The binder covers a largely helical patch on D-alanine--D-alanine ligase, an enzyme of bacterial cell wall synthesis. Nonpolar and small polar side chains fill the middle of this surface, and charged ones lie around its rim. All structures and binding effects described here are computed predictions, not measurements.

Target sequence: MTRVAVLKGGRSLERQVSLRSGGRVEDALERLGYDVVGIDVRGDLVRELKVVEPAVAFVALHGREGEDGTLQELLELLGIPYTGSGPSACARCWDKVLAKHLMRDAGLPTPDFYAFSEAAFRELGAADALPAIEDRLEFPIVVKPARGGSSLGIKFASSAAQVPSALIAAFSYDRKVVLERHVEGRDLAVSIVAGEALPVVEAVPNDEDFYDFEARYEIGRTTFVCPAELSAADTARAQELALDVWRLFGCRGVARIDLMRDAASGELTVLEANSVPGLTDTSLLPQAADAAGVGFDALIGRLVELALEGVTA

Starting binder sequence: FEVTEYEVEKDGNTYVIAIGKMPDDGDEELKYRVFTKNENTGRSKLEVFDEDEFDFEELLERLGE

Modelled complex:
């Protein structure tokens, strides 16, 4: 009986989502006949793993440590196979500034943006450059923390008067922020497992005003449609772009790439890449898998099998 | 974390002030982050204060400095 350590919880703001993901994963792995040990990542993890001696770790830790490559560095040090991407791909996905520059340099489309640290605004004069930034990006502007997930700290600014409060909100989550041109259109998510794109999920807001990214994935405020109602050609374009990002960042096992399809032009741009996608009952990866005929238990089992096949790239 | 916004008129200028109270990374101690924008000139600044060093009335007196 293969022992799987499910790594979950942690100390970040995403603790509760991570515990929900981890709990669902544990239940699925138990149904599949694995020897399951849940580990809440908040203490001496190295010692705990040496005591547990798992054959493989399932990474269900969202947010800092679980998505920034830190946990993966520890697992590499201990020689424990694990689900999902290694440290370098996690680092590229985690920092939106790094991710957006990598995509731009590779010629992959991402919305126009500027990024600054708190110190740049406080000490280097970036605050006085805001009018020029606003003119170049044009309103609405999306202000977001450079790092983090679950849409934490993301605000729209519809006018210059709204920019100060949007920046302060983003600074509560990260000392570096991104100001990004808003793309009006359709929210798409492409999950990838083992380098193969799953059916596209579209997030459709239940009202006409959806500048609130925090509501993007909430039941009752957003309807998820999978497969997205796109032509076969548009579906293929979205999946191909997501796979280009997957390859560029060196992802493995599983990832989710978030896109916007411009309502006016139909053009696709990449918003972000997620190295540890959510696995809750409202999460997009399980919904995409289900649309492909892959039930939750089968999805979880496949991720474990991919990890056990190792990192023999 | 809460963000409070004020609009203040002083010496013929309109200022927008956004205030947030939050910890630094890894710290438990809270700090004020204050972003002030002069709507007439476009000049802005961001200031950070320890929790017990922030004084809103003193901030208002310094607008435009």
């Amino acid at each position: 009986m293969t022992r799987v350590a499910v790594l979950k919880g942690g100390r970040s703001l995403e603790r509760q989502v991570s515990l929900r993901s981890g709990g669902r994963v544990e239940d699925a792995l138990e149904r599949l006949g694995y020897d399951v040990v849940g580990i809440d990542v908040r203490g001496d993890l190295v010692r705990e793993l040496k005591v547990v001696e798992p054959a493989v770790a399932f990474v269900a830790l969202h947010g800092r440590e679980g998505e920034d490559g830190t946990l993966q560095e520890l697992l590499e040090l201990l020689g424990i196979p694990y689900t999902g991407s290694g440290p370098s791909a996690c680092a590229r996905c985690w920092d939106k500034v790094l991710a957006k520059h990598l995509m731009r340099d590779a010629g992959l489309p991402t919305p126009d943006f500027y990024a600054f640290s708190e110190a740049a605004f406080r000490e280097l004069g970036a605050a006085d450059a805001l009018p020029a930034i606003e003119d170049r990006l044009e309103f609405p502007i999306v202000v977001k923390p450079a790092r983090g997930g679950s849409s934490l700290g993301i605000k729209f600014a519809s006018s210059a008067a709204q920019v100060p409060s949007a920046l302060i909100a983003a600074f509560s989550y990260d000392r570096k922020v991104v100001l990004e041109r808003h793309v009006e259109g359709r929210d798409l998510a492409v999950s990838i497992v083992a380098g193969e794109a799953l059916p596209v999920v579209e997030a459709v807001p239940n009202d006409e005003d959806f500048y609130d990214f925090e509501a993007r994935y909430e039941i009752g405020r957003t309807t998820f449609v999978c497969p997205a109602e796109l032509s076969a050609a548009d579906t293929a374009r979205a999946q191909e772009l997501a796979l280009d990002v997957w390859r560029l960042f060196g992802c493995r096992g599983v990832a989710r790439i978030d896109l916007m399809r411009d309502a006016a032009s139909g053009e696709l741009t990449v918003l972000e890449a997620n190295s540890v996608p959510g696995l809750t009952d409202t999460s997009l990866l399980p919904q995409a898998a289900d649309a492909a005929g892959v039930g939750f238990d089968a999805l979880i089992g496949r991720l474990v099998e991919l990890a056990l096949e190792g990192v023999t790239a | 974390f809460e963000v409070t916004e004020y609009e203040v008129e002083k010496d013929g200028n309109t200022y927008v002030i956004a205030i947030g109270k939050m910890p630094d990374d890894g710290d438990e101690e809270l700090k004020y982050r204050v972003f002030t924008k002069n709507e007439n000139t476009g000049r802005s600044k961001l200031e950070v204060f320890d929790e017990d060093e922030f004084d809103f009335e003193e901030l208002l007196e310094r607008l435009g400095e």

The 65-residue binder lays its β-strands across the target's Pro164, Ile168 and Phe171, reaching the target's Glu118 and Arg122 on one side and Glu134 on another. Substitutions are always in the binder, and residues numbered above 100 always belong to the target. Each variant is made from and compared with the template, the best design up to that point.

M22F/L46Y is predicted to boost binding. On the binder's second strand, Phe22 keeps methionine's contacts with Phe171 and Ser172 and also reaches Arg175. On the fourth, Tyr46 lies against Glu118, Phe121, Arg122 and Phe171 as leucine did, and adds a hydrogen bond to Glu118. The binder's Glu5 also gains a hydrogen bond to Ser165. Broad rings plausibly suit this mix of aromatic and long charged side chains, although the credit cannot be divided between them. Both substitutions enter the template.

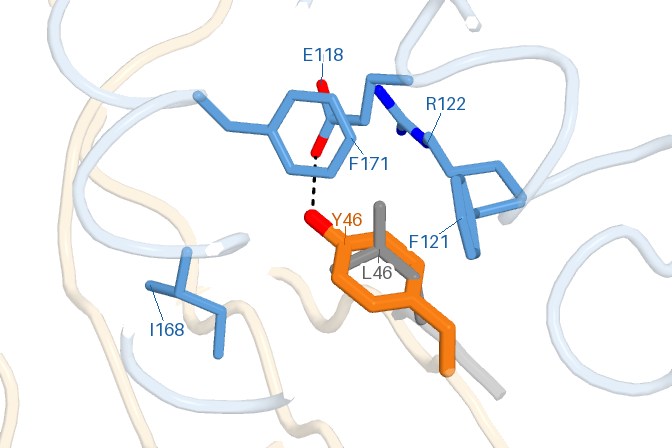
L46Y beside the target's Glu118, Phe121, Arg122, Ile168 and Phe171, with the old side chain in gray, the new one in orange and target residues in blue. These views use one predicted model apiece and draw its polar contacts as dashes; some don't hold up in repeat predictions, and the text doesn't count them.

With F1T, predicted binding is much weaker. Phe1, in the loop at the binder's N-terminus, rests against Ser172, whereas the threonine variant cannot be placed reliably on the target. A small polar side chain may be unable to cover this edge as the ring does. Phe1 stays.

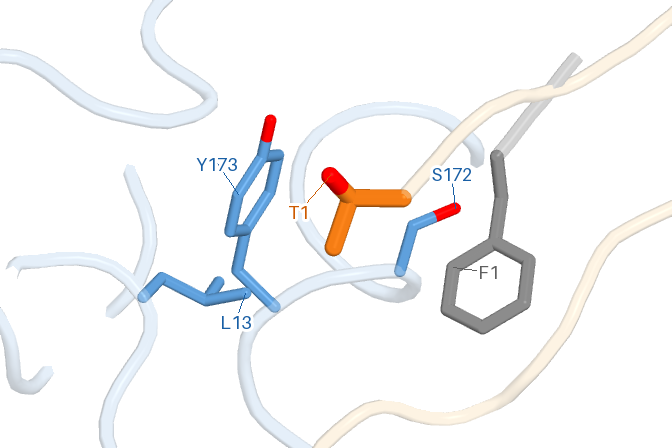
F1T with the target's Leu13, Ser172 and Tyr173.

F22L underperforms in silico. Leucine still meets Phe171 and Ser172 but no longer reaches Arg175, and the binder's Asp25 loses touch with that arginine too. The comparison suggests that the reach and flat face of phenylalanine matter beyond hydrophobicity alone, and the template retains it.

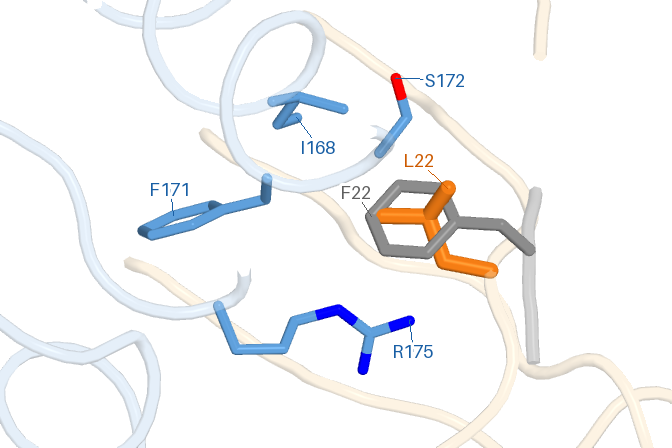
F22L with the target's Ile168, Phe171, Ser172 and Arg175.

I19T leaves predicted binding essentially unchanged. Isoleucine and threonine at this second-strand position both merely graze Ile168, which may be why the change in polarity matters little. The binder's Glu5 loses its hydrogen bond and contact with Ser165 at no evident cost. The substitution is not adopted.

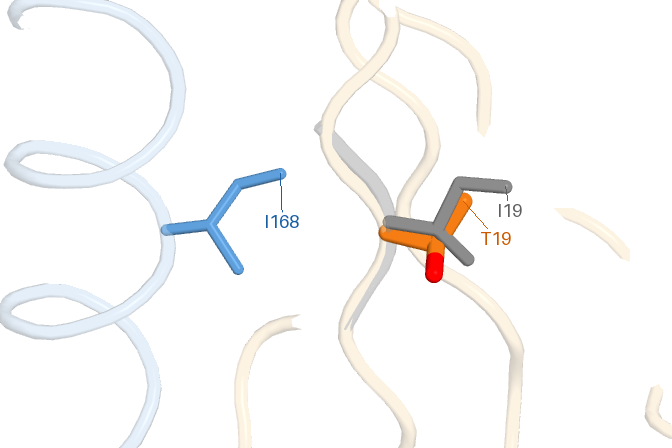
I19T near the target's Ile168.

D24E is expected to reduce affinity sharply. Asp24 sits in a binder loop, forming a salt bridge with Arg122 while lying close to the like-charged Glu118. Glutamate preserves the charge, yet the variant has no dependable modelled position on the target. Its extra methylene might upset the spacing between attraction and repulsion, or the shape of the loop itself. The template keeps aspartate.

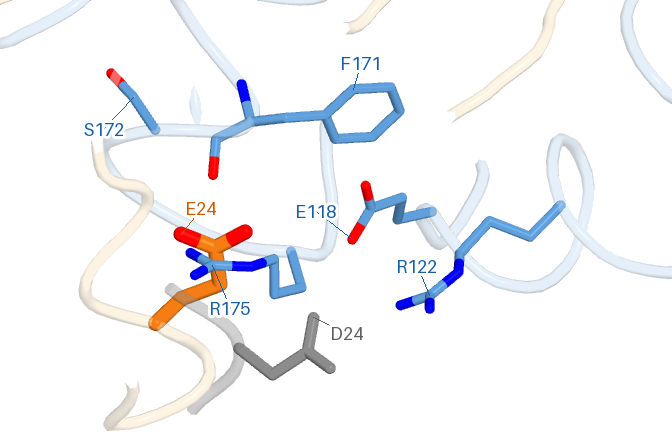
D24E, with the variant laid onto the earlier design's pose, near the target's Glu118, Arg122, Phe171, Ser172 and Arg175.

K31Q brings a predicted loss. Lys31, on the binder's third strand, lies near Arg122, so a neutral side chain might seem a relief from repulsion. The glutamine variant's placement is uncertain, however, and the contacts do not explain the result. Lysine remains.

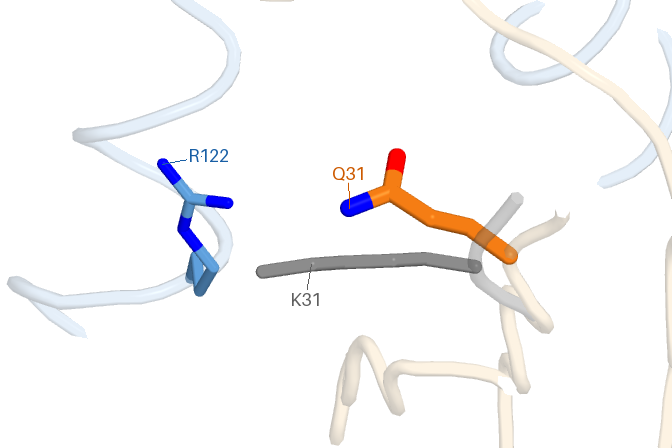
K31Q near the target's Arg122.

F22I/V48L is predicted to diminish binding greatly. In the template, Phe22 spans Phe171, Ser172 and Arg175, while Val48 on the fourth strand leans on Arg122. No trustworthy arrangement of the complex emerges for the variant. Losing the ring is a plausible cause, given F22L, but the larger residue at position 48 may contribute. Neither substitution is kept.

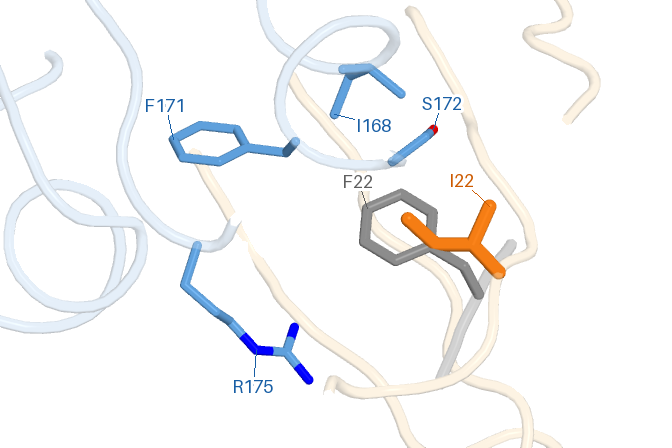
F22I with the target's Ile168, Phe171, Ser172 and Arg175.

For K31E/F35V, predicted binding is weaker. Glu31 turns the like-charge pairing with Arg122 into a salt bridge. On the same strand, Phe35 had contacted Phe121, Ala127, Leu130, Pro164, Leu167 and Ile168, of which valine retains only Pro164 and Ile168. The binder also loses Phe22's contact with Arg175 and Pro23's backbone hydrogen bond to it. Valine may be too short for this hydrophobic patch, though the charge reversal could share the blame. The template is unchanged.

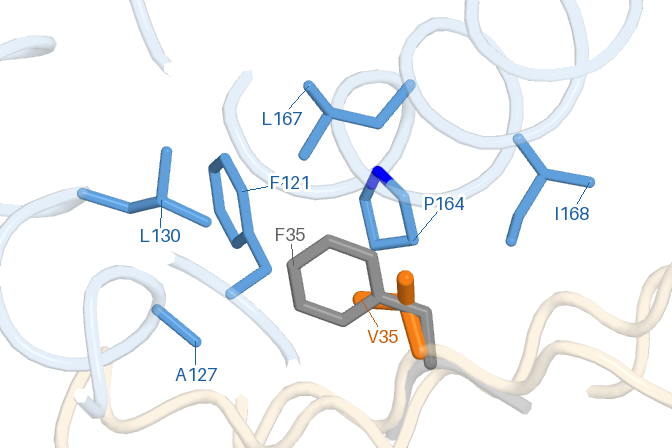
F35V among the target's Phe121, Ala127, Leu130, Pro164, Leu167 and Ile168.

F35L outperforms the template in silico. Leucine gives up the ring's contacts with Phe121, Ala127 and Leu130 but holds Pro164, Ile168 and, unlike valine, Leu167. The binder's Tyr46 now meets Ile168 as well. One reading is that a medium-sized aliphatic residue fills the center of the patch while letting its neighbors settle closer, so that fit counts for more than breadth of contact. Leu35 is carried forward.

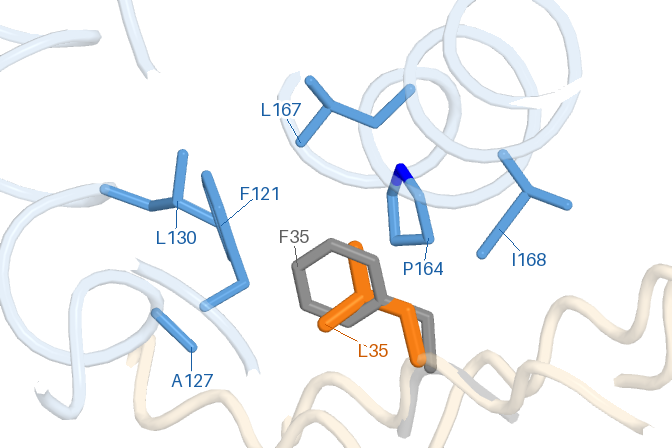
F35L among the target's Phe121, Ala127, Leu130, Pro164, Leu167 and Ile168.

K37L is expected to enhance affinity. Lys37, further along the third strand, forms a salt bridge with Glu134 and touches Ala160 and Pro164, while leucine contacts only Ala160. These contacts do not account for the gain. Possibly an exposed salt bridge repays little of the cost of desolvating and ordering a lysine, and a nonpolar side chain sits more easily beside alanine. Leu37 joins the template.

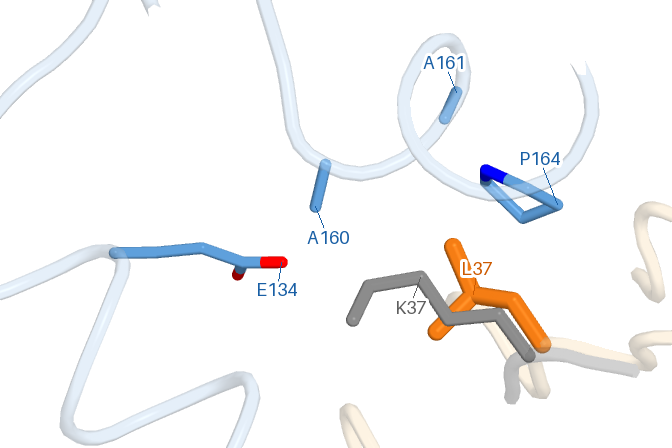
K37L with the target's Glu134, Ala160, Ala161 and Pro164.

E5I/F22Y underperforms in silico. On the first strand, Glu5 by now only brushes Ala161 and Ser165, and isoleucine makes fuller contact with Ser165. Tyr22 preserves the contacts of phenylalanine and adds a hydrogen bond to the backbone of Ile168. The added interactions leave the loss unexplained. Burying a hydroxyl may cost more than its bond returns, but either substitution could be responsible, and both are set aside.

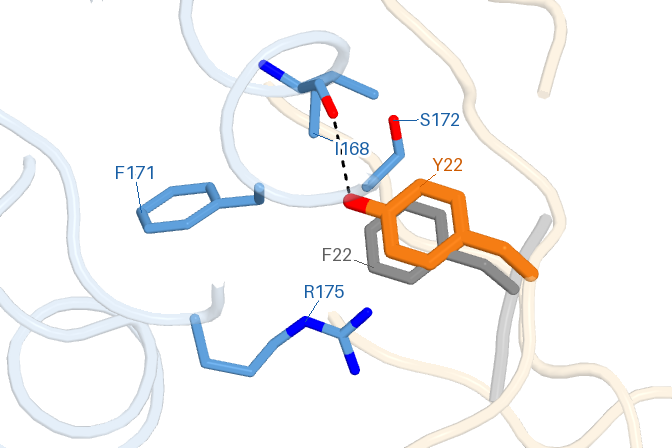
F22Y with the target's Ile168, Phe171, Ser172 and Arg175.

R33F/G42N yields a predicted gain. Arg33, on the third strand, forms a salt bridge with Glu118 but also lies near the positive Arg122 and Arg175. Phenylalanine stays against Glu118 with neither the attraction nor the repulsion. On the fourth strand, Gly42 skims Pro131, and asparagine extends this light contact to Glu134 and Ala160. The binder's Asp25 loses a salt bridge with Arg175. Removing a positive charge from between the target's arginines is a reasonable explanation, although Asn42 may also help. The pair is carried forward.

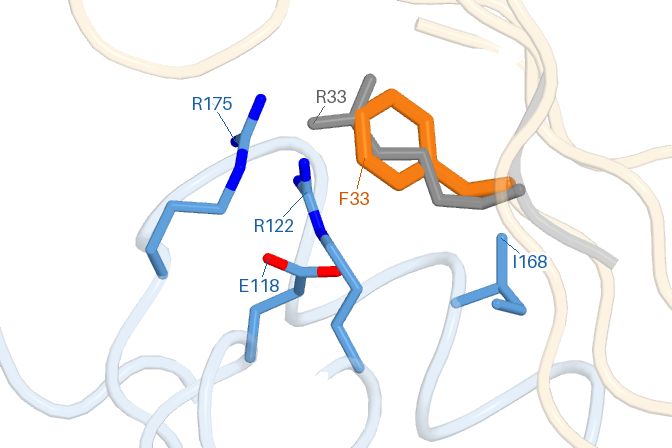
R33F with the target's Glu118, Arg122, Ile168 and Arg175.

V16I/F22V produces a large predicted loss. Position 16, on the second strand, touches Ala161 with either side chain. Val22, by contrast, keeps only Ser172 and lets go of Phe171 and Arg175. This agrees with the earlier results for smaller residues at position 22, though an effect of Ile16 cannot be excluded. The template stands.

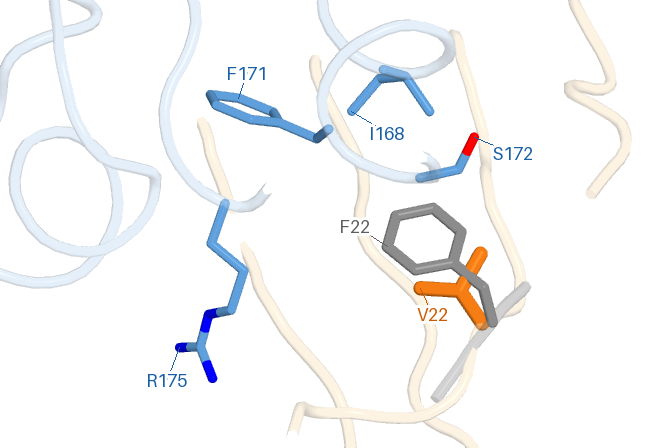
F22V with the target's Ile168, Phe171, Ser172 and Arg175.

D25E makes no appreciable difference in silico. Both acidic side chains rest against Arg175, so this loop position appears to tolerate the lengthening that its neighbor, Asp24, does not. Asp25 is retained.

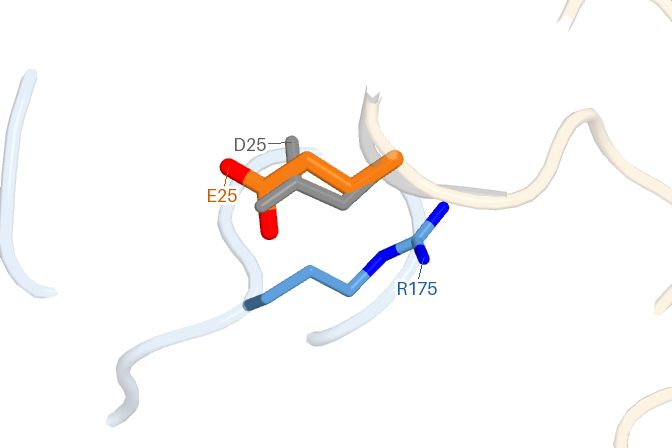
D25E beside the target's Arg175.

F33H/N42G is predicted to diminish binding. His33 makes a hydrogen bond to Glu118 in place of phenylalanine's packing, and the restored Gly42 loses the faint contacts with Glu134 and Ala160. The binder's Phe22 and Pro23 also disengage from Arg175. The new bond seems not to offset these losses, but since both positions again change together, their roles remain unresolved. Phe33 and Asn42 stay.

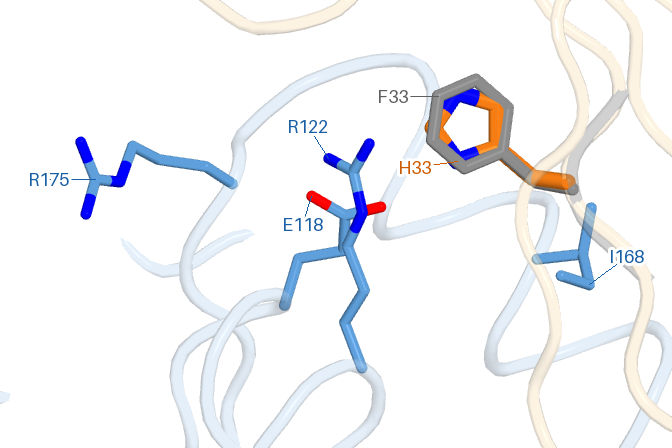
F33H with the target's Glu118, Arg122, Ile168 and Arg175.

With E5N, predicted binding is about the same. Glutamate lies only loosely against Ala161 and Ser165, and asparagine just reaches Ser165, which suggests that the charge here contributes little. The substitution is not taken up.

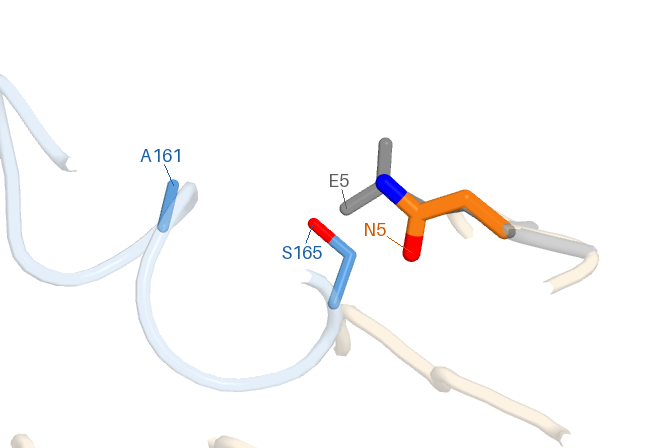
E5N near the target's Ala161 and Ser165.

The best design overall is therefore M22F/R33F/F35L/K37L/G42N/L46Y. Its interface is modelled with confidence, and its predicted binding is much stronger than that of the starting binder.

Final binder sequence: FEVTEYEVEKDGNTYVIAIGKFPDDGDEELKYFVLTLNENTNRSKYEVFDEDEFDFEELLERLGE

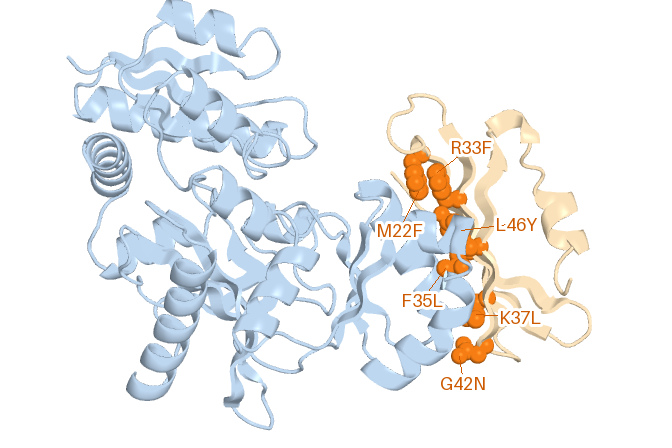
The whole final complex, with the target in pale blue, the binder in pale orange and the side chains that differ from the start as orange spheres.

Against this target, the predictions favor a mostly nonpolar strand face with side chains of well-matched size. They favor phenylalanine at binder position 22, spanning Phe171, Ser172 and Arg175, and at position 1, against Ser172. Position 35 does best with leucine over Pro164, Leu167 and Ile168, and position 37 with leucine beside Ala160. Tyr46 and Phe33 next to Glu118, along with Asn42 at the rim, belong to the preferred design, although each was introduced with a partner. Near Arg122, the short Asp24 and Lys31 are best preserved, while binder positions 5, 19 and 25 tolerate the single substitutions tried.

The predictions argue against shrinking the residue at position 1 or 22, lengthening Asp24 and, less certainly, placing valine at position 35 or a positive charge at position 33. They give no reason to pursue salt bridges or hydrogen bonds for their own sake, since several variants gain one and fare worse, while others give one up and improve.